# Tuning a nanobody against a putative Pelagibacterium endonuclease

The surface this nanobody covers on its target, a putative endonuclease from Pelagibacterium, runs from a short strand and its neighbouring loops across to the end of a helix. It mixes aromatic side chains with glutamates and exposed backbone groups, so there is both nonpolar and polar chemistry to match.

Target sequence: MGAQRYYYVYILASGIGGTLYVGVTNDLFRRIGEHRDKAVAGFTRAYDVERLVYYETHESIDGAIEREKRLKRWRRGWKVQLIEEQNPNWVDLFAGLRP

Starting nanobody: AVQLQASGGGFVQPGGSLRLSCAASGFSVSLFPMGWFRQAPGKEREFVSYITKAVGVTYYADSVKGRFTISRDNSKNTVYLQMNSLRAEDTATYYCAKAYAFTSGNPEGGVTYWGQGTQVTVSS

Backbone model:
Amino acid sequence: MGAQRYYYVYILASGIGGTLYVGVTNDLFRRIGEHRDKAVAGFTRAYDVERLVYYETHESIDGAIEREKRLKRWRRGWKVQLIEEQNPNWVDLFAGLRP
Amino acid sequence: AVQLQASGGGFVQPGGSLRLSCAASGFSVSLFPMGWFRQAPGKEREFVSYITKAVGVTYYADSVKGRFTISRDNSKNTVYLQMNSLRAEDTATYYCAKAYAFTSGNPEGGVTYWGQGTQVTVSS
């Protein structure tokens, strides 16, 4: 059997209670690194959206894309509840990512 | 292929203990949230407990909180449910589940695979 491919639906935050961004990727470490690089490269705003506060792993690309679309339409409160059920302190999850 | 094999059920007296096991193959249990649900005859399946991926934050239904403990052993690719102080109302078929996410408002909505189930019967 070949290796299982994974797809990730993720949420970035500018901080606790901050602006949220929902995305999907097949390479979470690289994609989050790209968001963080853009924030450092001098495009500074008061609320840069770079902290990885939530992600889900999916085995189906179509499932991941549909989930991302749904999450983008969710009310902020529902996204916050989703984040806090797994990551109640809004810890930046980027440091825990391993290849 | 993904498989979830639940075991460890049986007959036990009230106040007794059982440990359920859910052995997984085809994926790593550390990469997905995993959960336990139960269904008594004539009733809807209900949430019991789940554990989040990686670090493993745990959640419990109010009816089992303080009595049941979910855990994960990554080296055996297995999730456990330790059930203590068992009561007649805990009698049910218990199912292991793999999900992309669990939420308190719709705990089954993110389930992608269900195990076969193991029977727990609590009786005098």

All structures and binding outcomes here come from computer prediction, and none has been measured. Numbering is sequential along each chain and follows no antibody scheme. Mutations are always in the nanobody, and each round builds on the best design so far, which I call the reference.

## Round 1: K53Q

The model estimates that K53Q leaves binding about where it was. In CDR2, lysine and glutamine both lie against target Y55 and hydrogen-bond to its backbone, which suggests that this contact needs no positive charge. The starting design remains the reference.

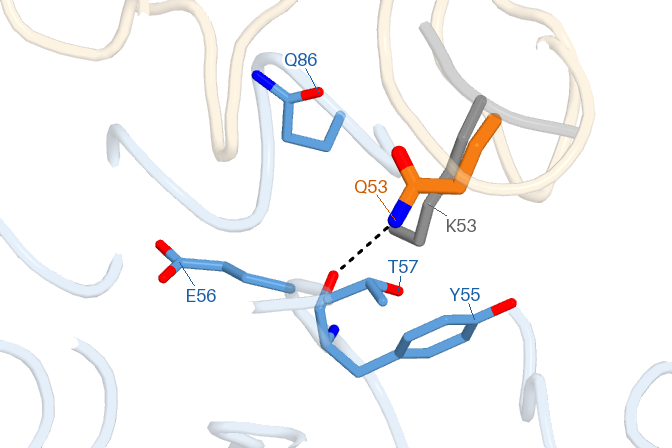
K53Q beside target Y55, E56 and T57, with the old side chain in gray, the new one in orange and target residues in blue. Dashes in these pictures mark polar contacts in a single prediction; the description keeps to bonds found in a majority of the models.

## Round 2: V55L

Let's talk about V55L. It is predicted to help binding. This CDR2 valine has no consistent contact, whereas leucine reaches target N87 and L93. The extra carbon probably bridges a gap and lets two leucines bury nonpolar surface together. Binder L31 also gains a backbone hydrogen bond to target T57. V55L is carried forward.

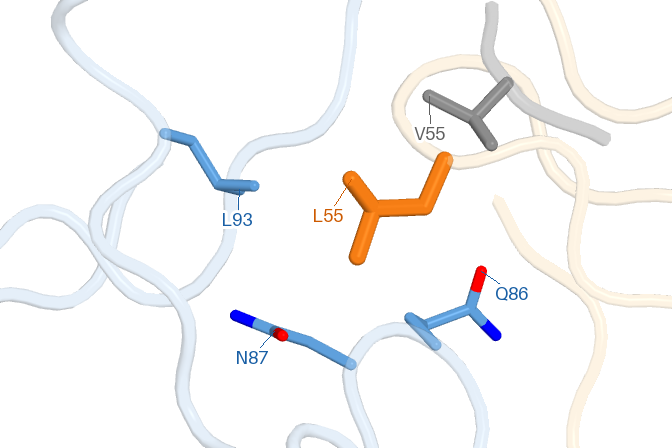
V55L with target Q86, N87 and L93.

## Round 3: F27V, Y50R and F102D

So, the F27V, Y50R and F102D variant versus the reference: predicted binding is far weaker. In the reference, binder F27 and Y50 only graze target Y6 and E85, respectively, while the binder's F102 backbone hydrogen-bonds to target Q86. The variant cannot be placed reliably, so there are no new contacts to tell us which mutation is responsible. All three are dropped.

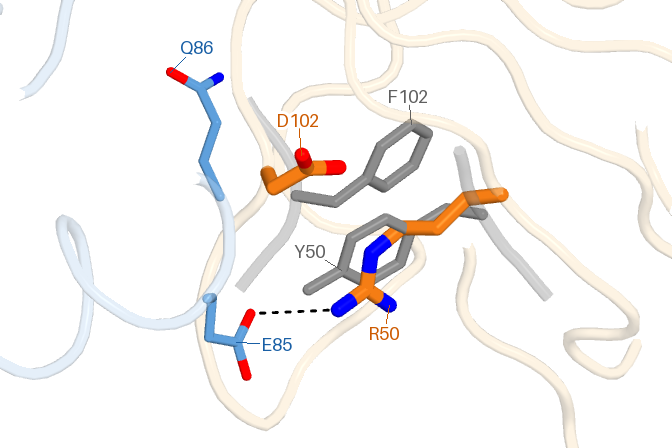
F102D and Y50R with target E85 and Q86.

## Round 4: F32Y, F102R and T103R

For predicted binding, combining F32Y, F102R and T103R is very harmful. Binder F32 in CDR1 normally rests against target Y6, T57 and E59, while binder F102 and T103 in CDR3 sit by the helix. An added hydroxyl or two adjacent arginines could be hard to accommodate, but the variant yields no trustworthy complex in which to check. The reference stands.

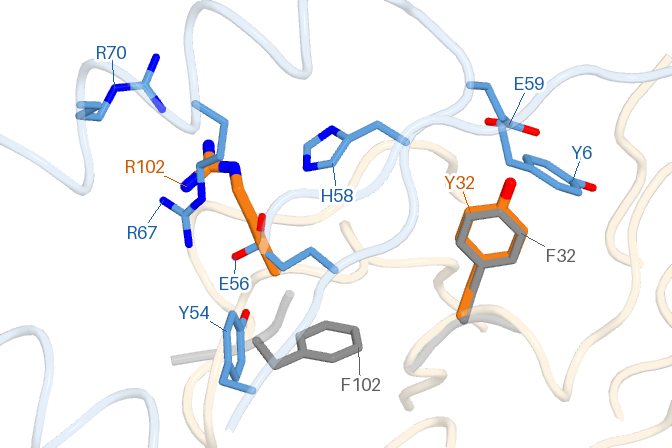
F102R and F32Y overlaid on the earlier design's pose, near target Y6, E56, H58, E59 and R67.

## Round 5: F27V and K98H

Against this target, the variant with F27V and K98H is modelled as a far worse binder than the reference. Binder K98 in CDR3 forms a salt bridge with target E59, which the shorter, mostly neutral histidine would struggle to keep. That is only an inference, since the variant's placement is uncertain and F27V also removes a ring. Neither is kept.

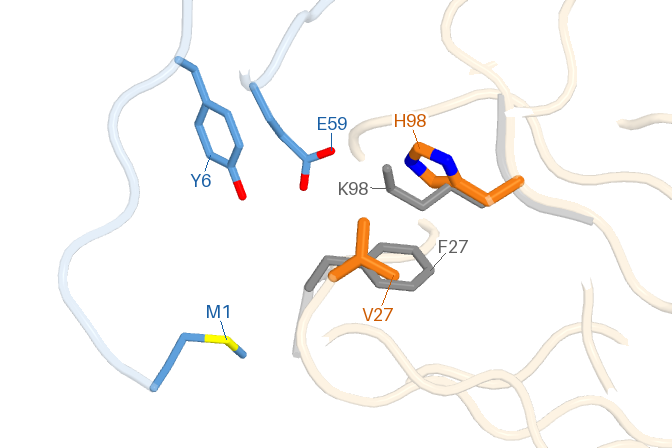
K98H and F27V overlaid on the earlier design's pose, with target M1, Y6 and E59.

## Round 6: F32N, V57T and F102L

The F32N, V57T and F102L variant is expected to bind much worse. No dependable binding arrangement emerges. Asparagine replaces the ring lying on target Y6, T57 and E59, threonine brings a hydroxyl toward target P88, and leucine removes another ring from CDR3. Lost nonpolar packing is plausible, though the effects cannot be separated. The set is discarded.

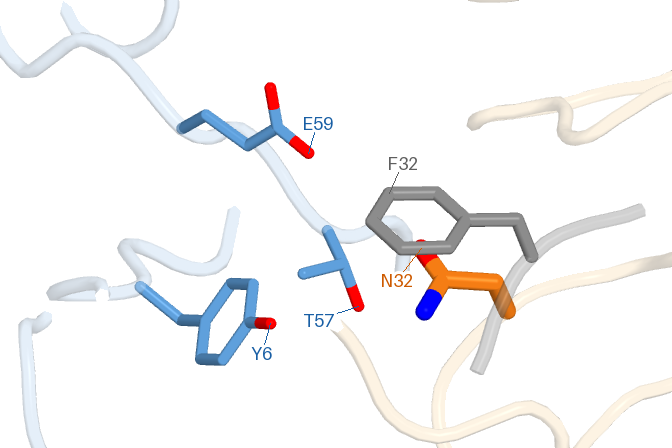
F32N with target Y6, T57 and E59.

## Round 7: S104P

The model estimates that S104P diminishes binding. This CDR3 serine hydrogen-bonds to target Q81 and E85 through its side chain, and to E85 through its backbone. Proline touches target Q81, L82 and E85 but has neither a hydroxyl nor a backbone NH. Its packing apparently fails to repay the lost bonds, so serine stays.

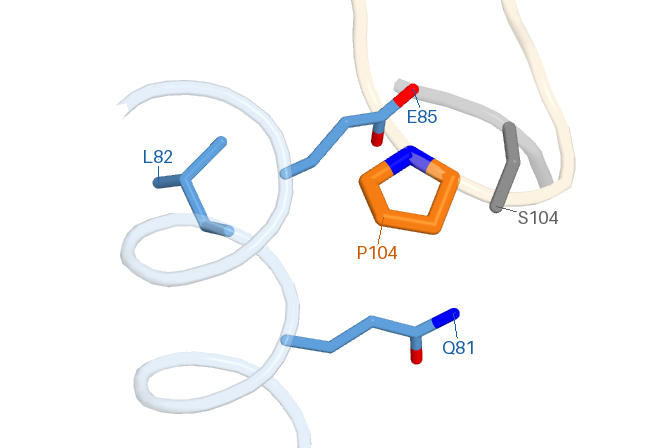
S104P with target Q81, L82 and E85.

## Round 8: A54I, V57R and T103Y

Let's take A54I, V57R and T103Y. Together they improve predicted binding. Where alanine only brushes target Y55, isoleucine sits against target Y54, Y55, Q86 and L93. Arginine keeps valine's contact with target P88 and adds Q86. Tyrosine replaces threonine's glancing contacts with packing against target W74, Q81 and L82.

Larger side chains seem to fill unused space, although no single mutation can take the credit. All three join V55L in the reference.

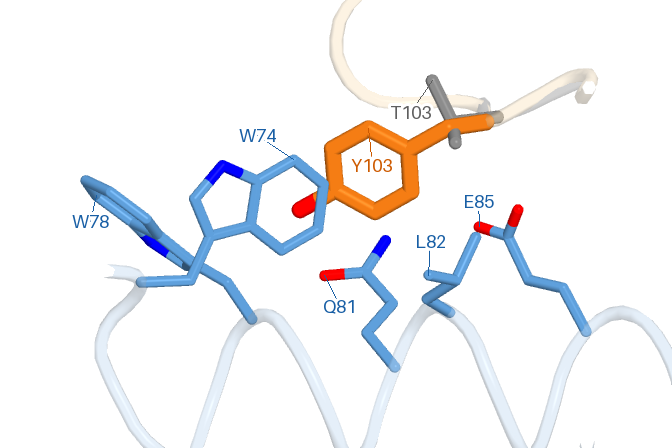
T103Y with target W74, W78, Q81, L82 and E85.

## Round 9: L55I, Y103T and S104P

So, L55I, Y103T and S104P versus the reference: the variant is computed to bind far more weakly. Binder position 55 gives up target N87 and only skims Q86, position 103 lets go of target W74, Q81 and L82, and proline removes the serine's hydrogen bonds. S104P is already unfavorable alone, and the lost packing may compound it. None is carried forward.

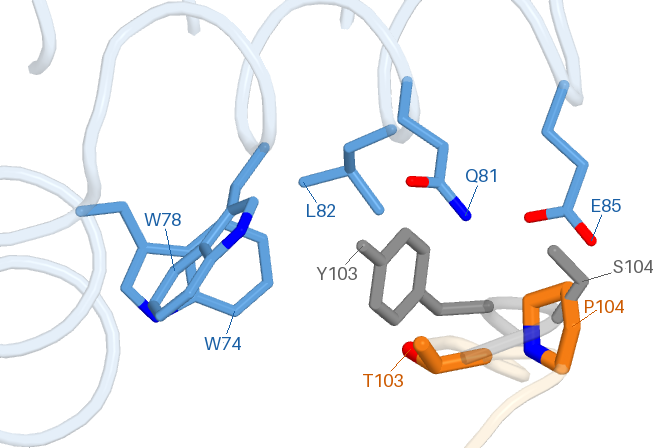
Y103T and S104P with target W74, Q81, L82 and E85.

## Round 10: F32Q, T52L and R57L

For modelled binding, the combination of F32Q, T52L and R57L is severely damaging. In the reference, binder T52 and R57 both lean on target Q86, and binder F32 covers the patch around target Y6. The variant has no reliable docked position. Losing the ring is one suspect, but the two leucines could also contribute. The reference is unchanged.

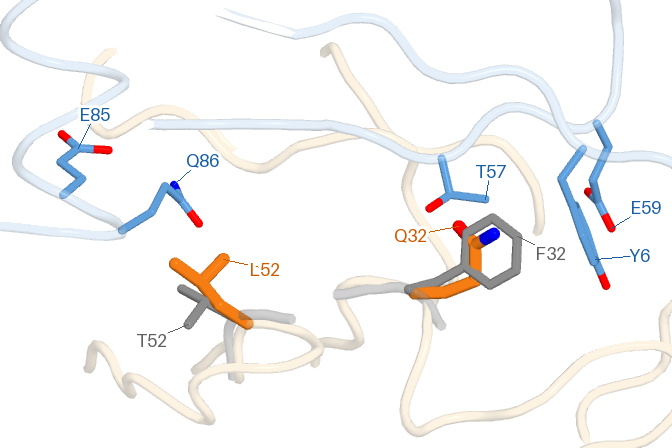
F32Q and T52L overlaid on the earlier design's pose, with target Y6, T57, E59, E85 and Q86.

## Round 11: K53Q and R57V

Against this target, the K53Q and R57V variant is predicted to be about as good a binder as the reference. Glutamine bonds to the backbone of target Y55, where the reference lysine bonds to its side chain. Valine keeps target P88 but loses Q86. The tie suggests that arginine is not essential to the gain in round 8. The reference stays as it is.

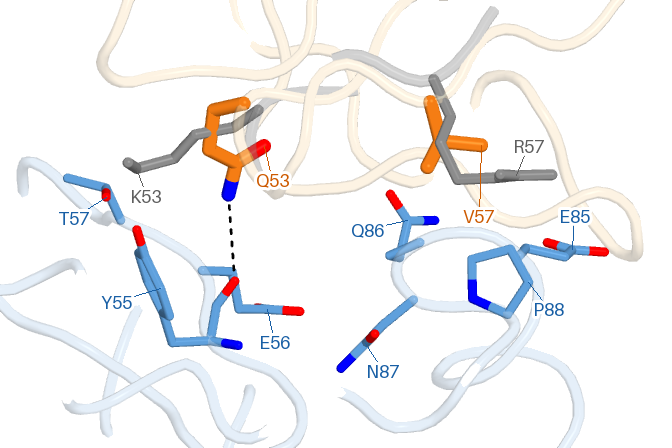
R57V and K53Q with target Y55, Q86 and P88.

## Round 12: Y100Q

The Y100Q variant binds far worse in the prediction. This CDR3 tyrosine lies against target E56, H58 and R67, and without it the model finds no convincing complex. Glutamine can hydrogen-bond, but it lacks the broad, flat face that suits histidine and arginine neighbours. With only one mutation involved, this is good evidence that Y100 is an anchor, and it stays.

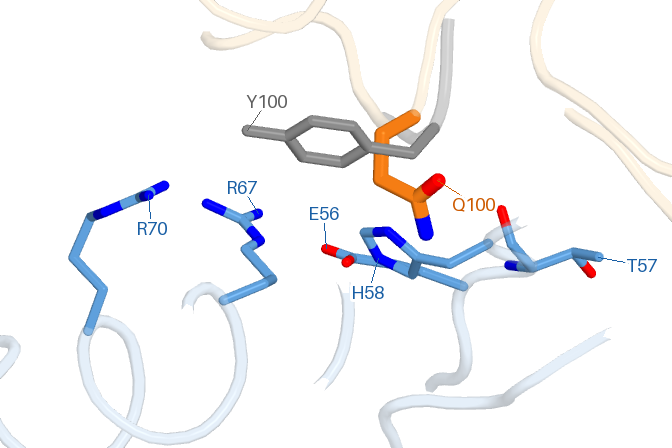
Y100Q overlaid on the earlier design's pose, with target E56, H58 and R67.

## Round 13: K98R and Y103I

The model estimates that K98R with Y103I sharply reduces binding. Arginine preserves the salt bridge to target E59, and binder Y113 gains a hydrogen bond there, but isoleucine loses the tyrosine's hold on target W74, Q81 and L82. Binder F32 and L55 also lose contact with target E59 and N87, respectively. Keeping the charge pair seems insufficient when the surrounding fit changes. Both mutations are dropped.

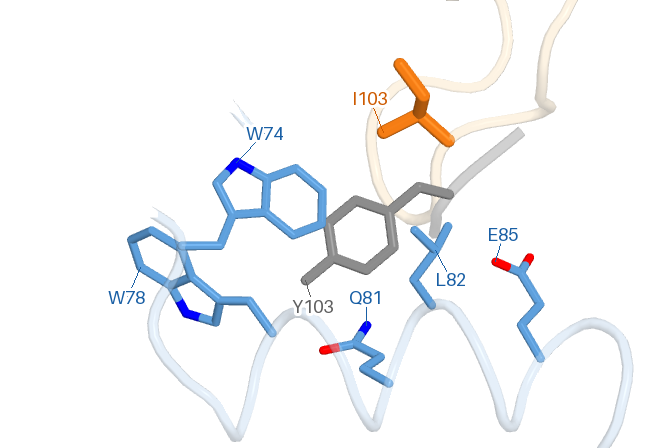
Y103I with target W74, W78, Q81 and L82.

## Round 14: T52S, L55I and Y59R

Let's look at T52S, L55I and Y59R. Together they hurt predicted binding badly. Serine still meets target Q86, but isoleucine loses target N87. Binder Y59 rests on target E85 and hydrogen-bonds to its backbone, whereas arginine hardly reaches it despite the complementary charge. Binder R57 picks up a bond to that backbone, while binder Y103 loses target W74 and Q81. The cost may be spread over several sites, and nothing is kept.

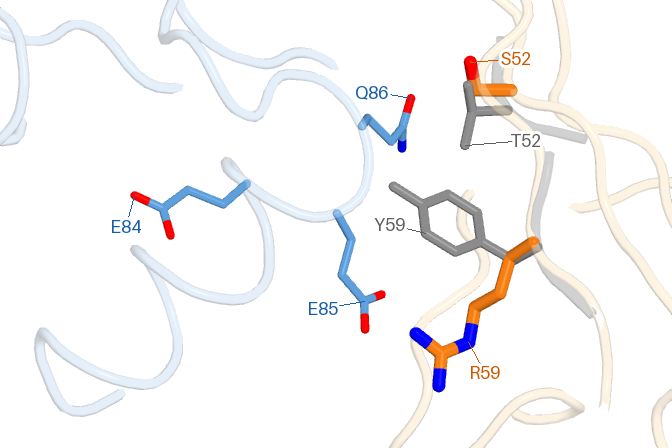
Y59R and T52S with target E84, E85 and Q86.

## Round 15: K53Q, F102Y and Y103T

So, K53Q, F102Y and Y103T versus the reference: the two designs are expected to bind about equally. Glutamine bonds to the backbone of target Y55, and binder position 102 keeps its backbone bond to target Q86. Threonine gives up most of the packing at 103, and binder S104 loses its bond to target Q81.

The contacts do not explain the tie, but Y103 appears dispensable in this combination. The reference holds.

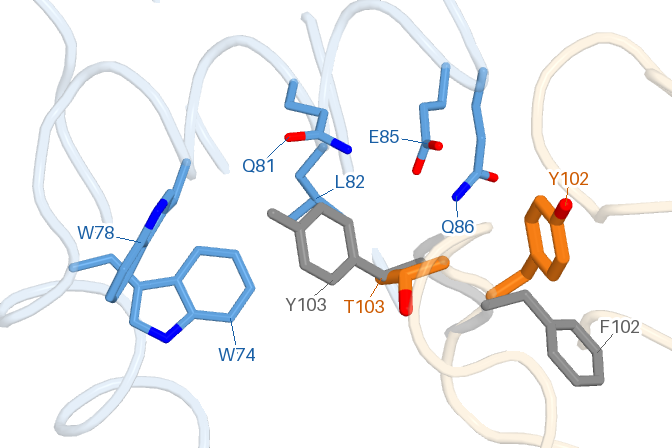
Y103T and F102Y with target W74, Q81, L82 and Q86.

## Round 16: F32L

For predicted binding, F32L is very harmful. The phenylalanine's contacts with target Y6, T57 and E59 give way to a complex too uncertain to interpret. Leucine is also hydrophobic, so this single mutation suggests that the ring's size and flat shape matter. F32 is retained.

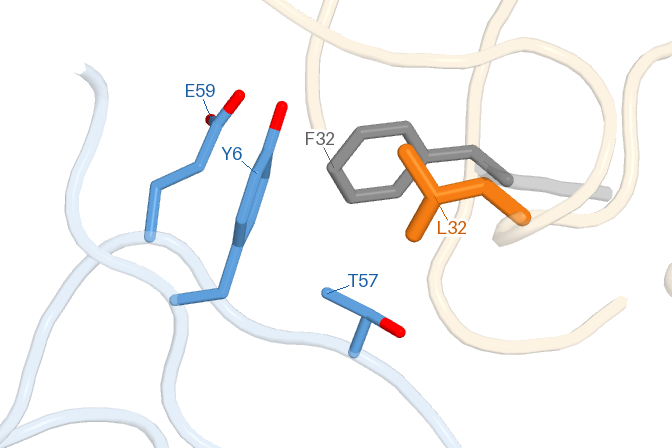
F32L with target Y6, T57 and E59.

## Round 17: P33A and K53Q

Against this target, the P33A and K53Q variant is modelled as a better binder than the reference. Neither proline nor alanine at 33 makes a lasting contact, and glutamine bonds to the backbone of target Y55 as before, so the contacts offer no clear explanation. K53Q alone is neutral in the starting design, which hints that removing proline may help CDR1 settle, but P33A is not tested alone. Both are carried forward.

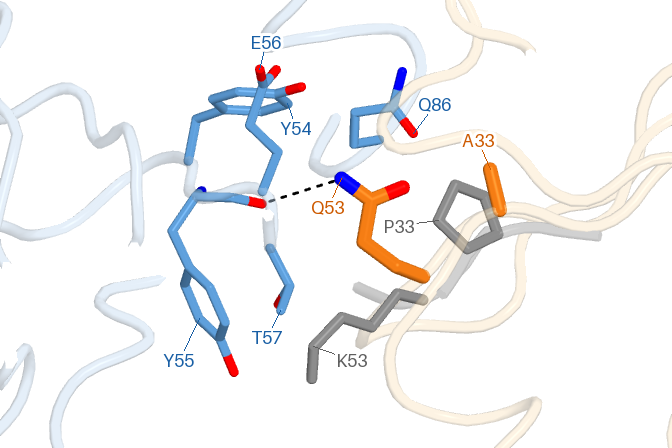
K53Q and P33A with target Y54, Y55, E56 and T57.

## Round 18: S104P

The S104P variant of this updated reference is predicted to bind far worse. The hydrogen bonds to target Q81 and E85 disappear, leaving proline resting on E85. Binder Y103 also trades target Q81 for packing and a hydrogen bond with target R67, which apparently does not compensate. Serine stays.

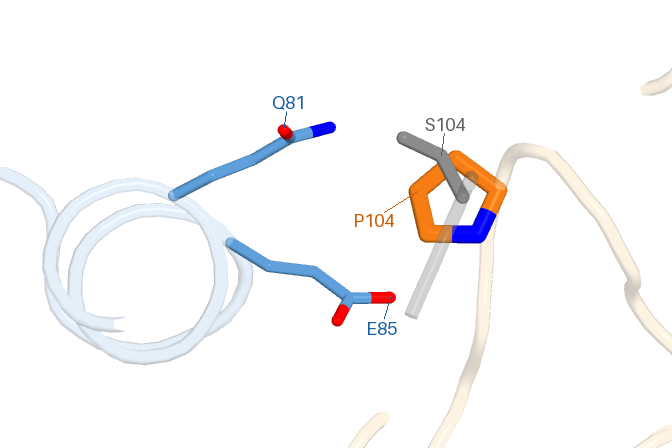
S104P with target Q81 and E85.

## Round 19: F27V

The model estimates that F27V weakens binding. This CDR1 phenylalanine only brushes target Y6 and E59, and valine keeps just the faint contact with E59. That small difference explains little, so the ring may instead support the loop's shape. F27V is dropped, and it may account for part of the losses in rounds 3 and 5.

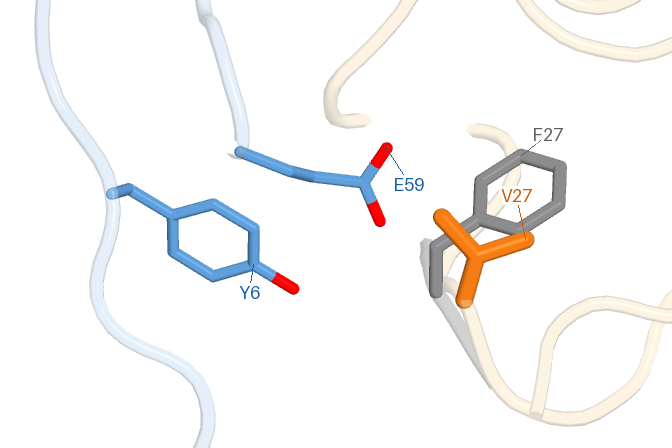
F27V with target Y6 and E59.

## The best design and what this target wants

The best design is the round 17 reference, carrying P33A, K53Q, A54I, V55L, V57R and T103Y. It is predicted to bind far better than the start, with a confidently modelled interface.

Final nanobody: AVQLQASGGGFVQPGGSLRLSCAASGFSVSLFAMGWFRQAPGKEREFVSYITQILGRTYYADSVKGRFTISRDNSKNTVYLQMNSLRAEDTATYYCAKAYAFYSGNPEGGVTYWGQGTQVTVSS

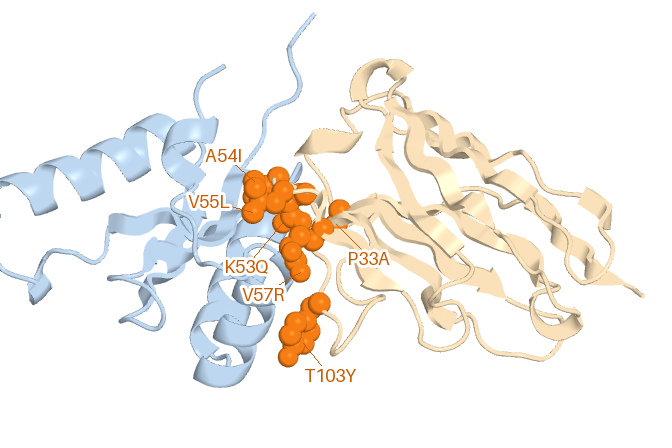
The whole final complex, with the target in pale blue, the binder in pale orange and side chains that differ from the start as orange spheres.

The predictions most clearly favor aromatic rings at binder F32 and Y100, which cover the target's strand and its neighbours, and a small hydrogen-bonding serine at 104 facing target Q81 and E85. They also favor leucine at 55, reaching target N87 and L93, and phenylalanine at 27 despite its light contact. Each of these preferences rests on a single-mutation comparison.

Grouped mutations give weaker support for a bulky hydrophobe at binder position 54, lysine at 98 opposite target E59, tyrosine at 59 against target E85, and alanine at 33 paired with glutamine at 53. There is some latitude elsewhere: position 57 accepts valine or arginine, and 103 accepts tyrosine or, in one later combination, threonine.

The predictions argue against removing the rings at binder positions 27, 32 or 100, and against proline at 104. They also counsel care with the conservative-looking L55I and K98R, which appear only in combinations expected to bind much worse.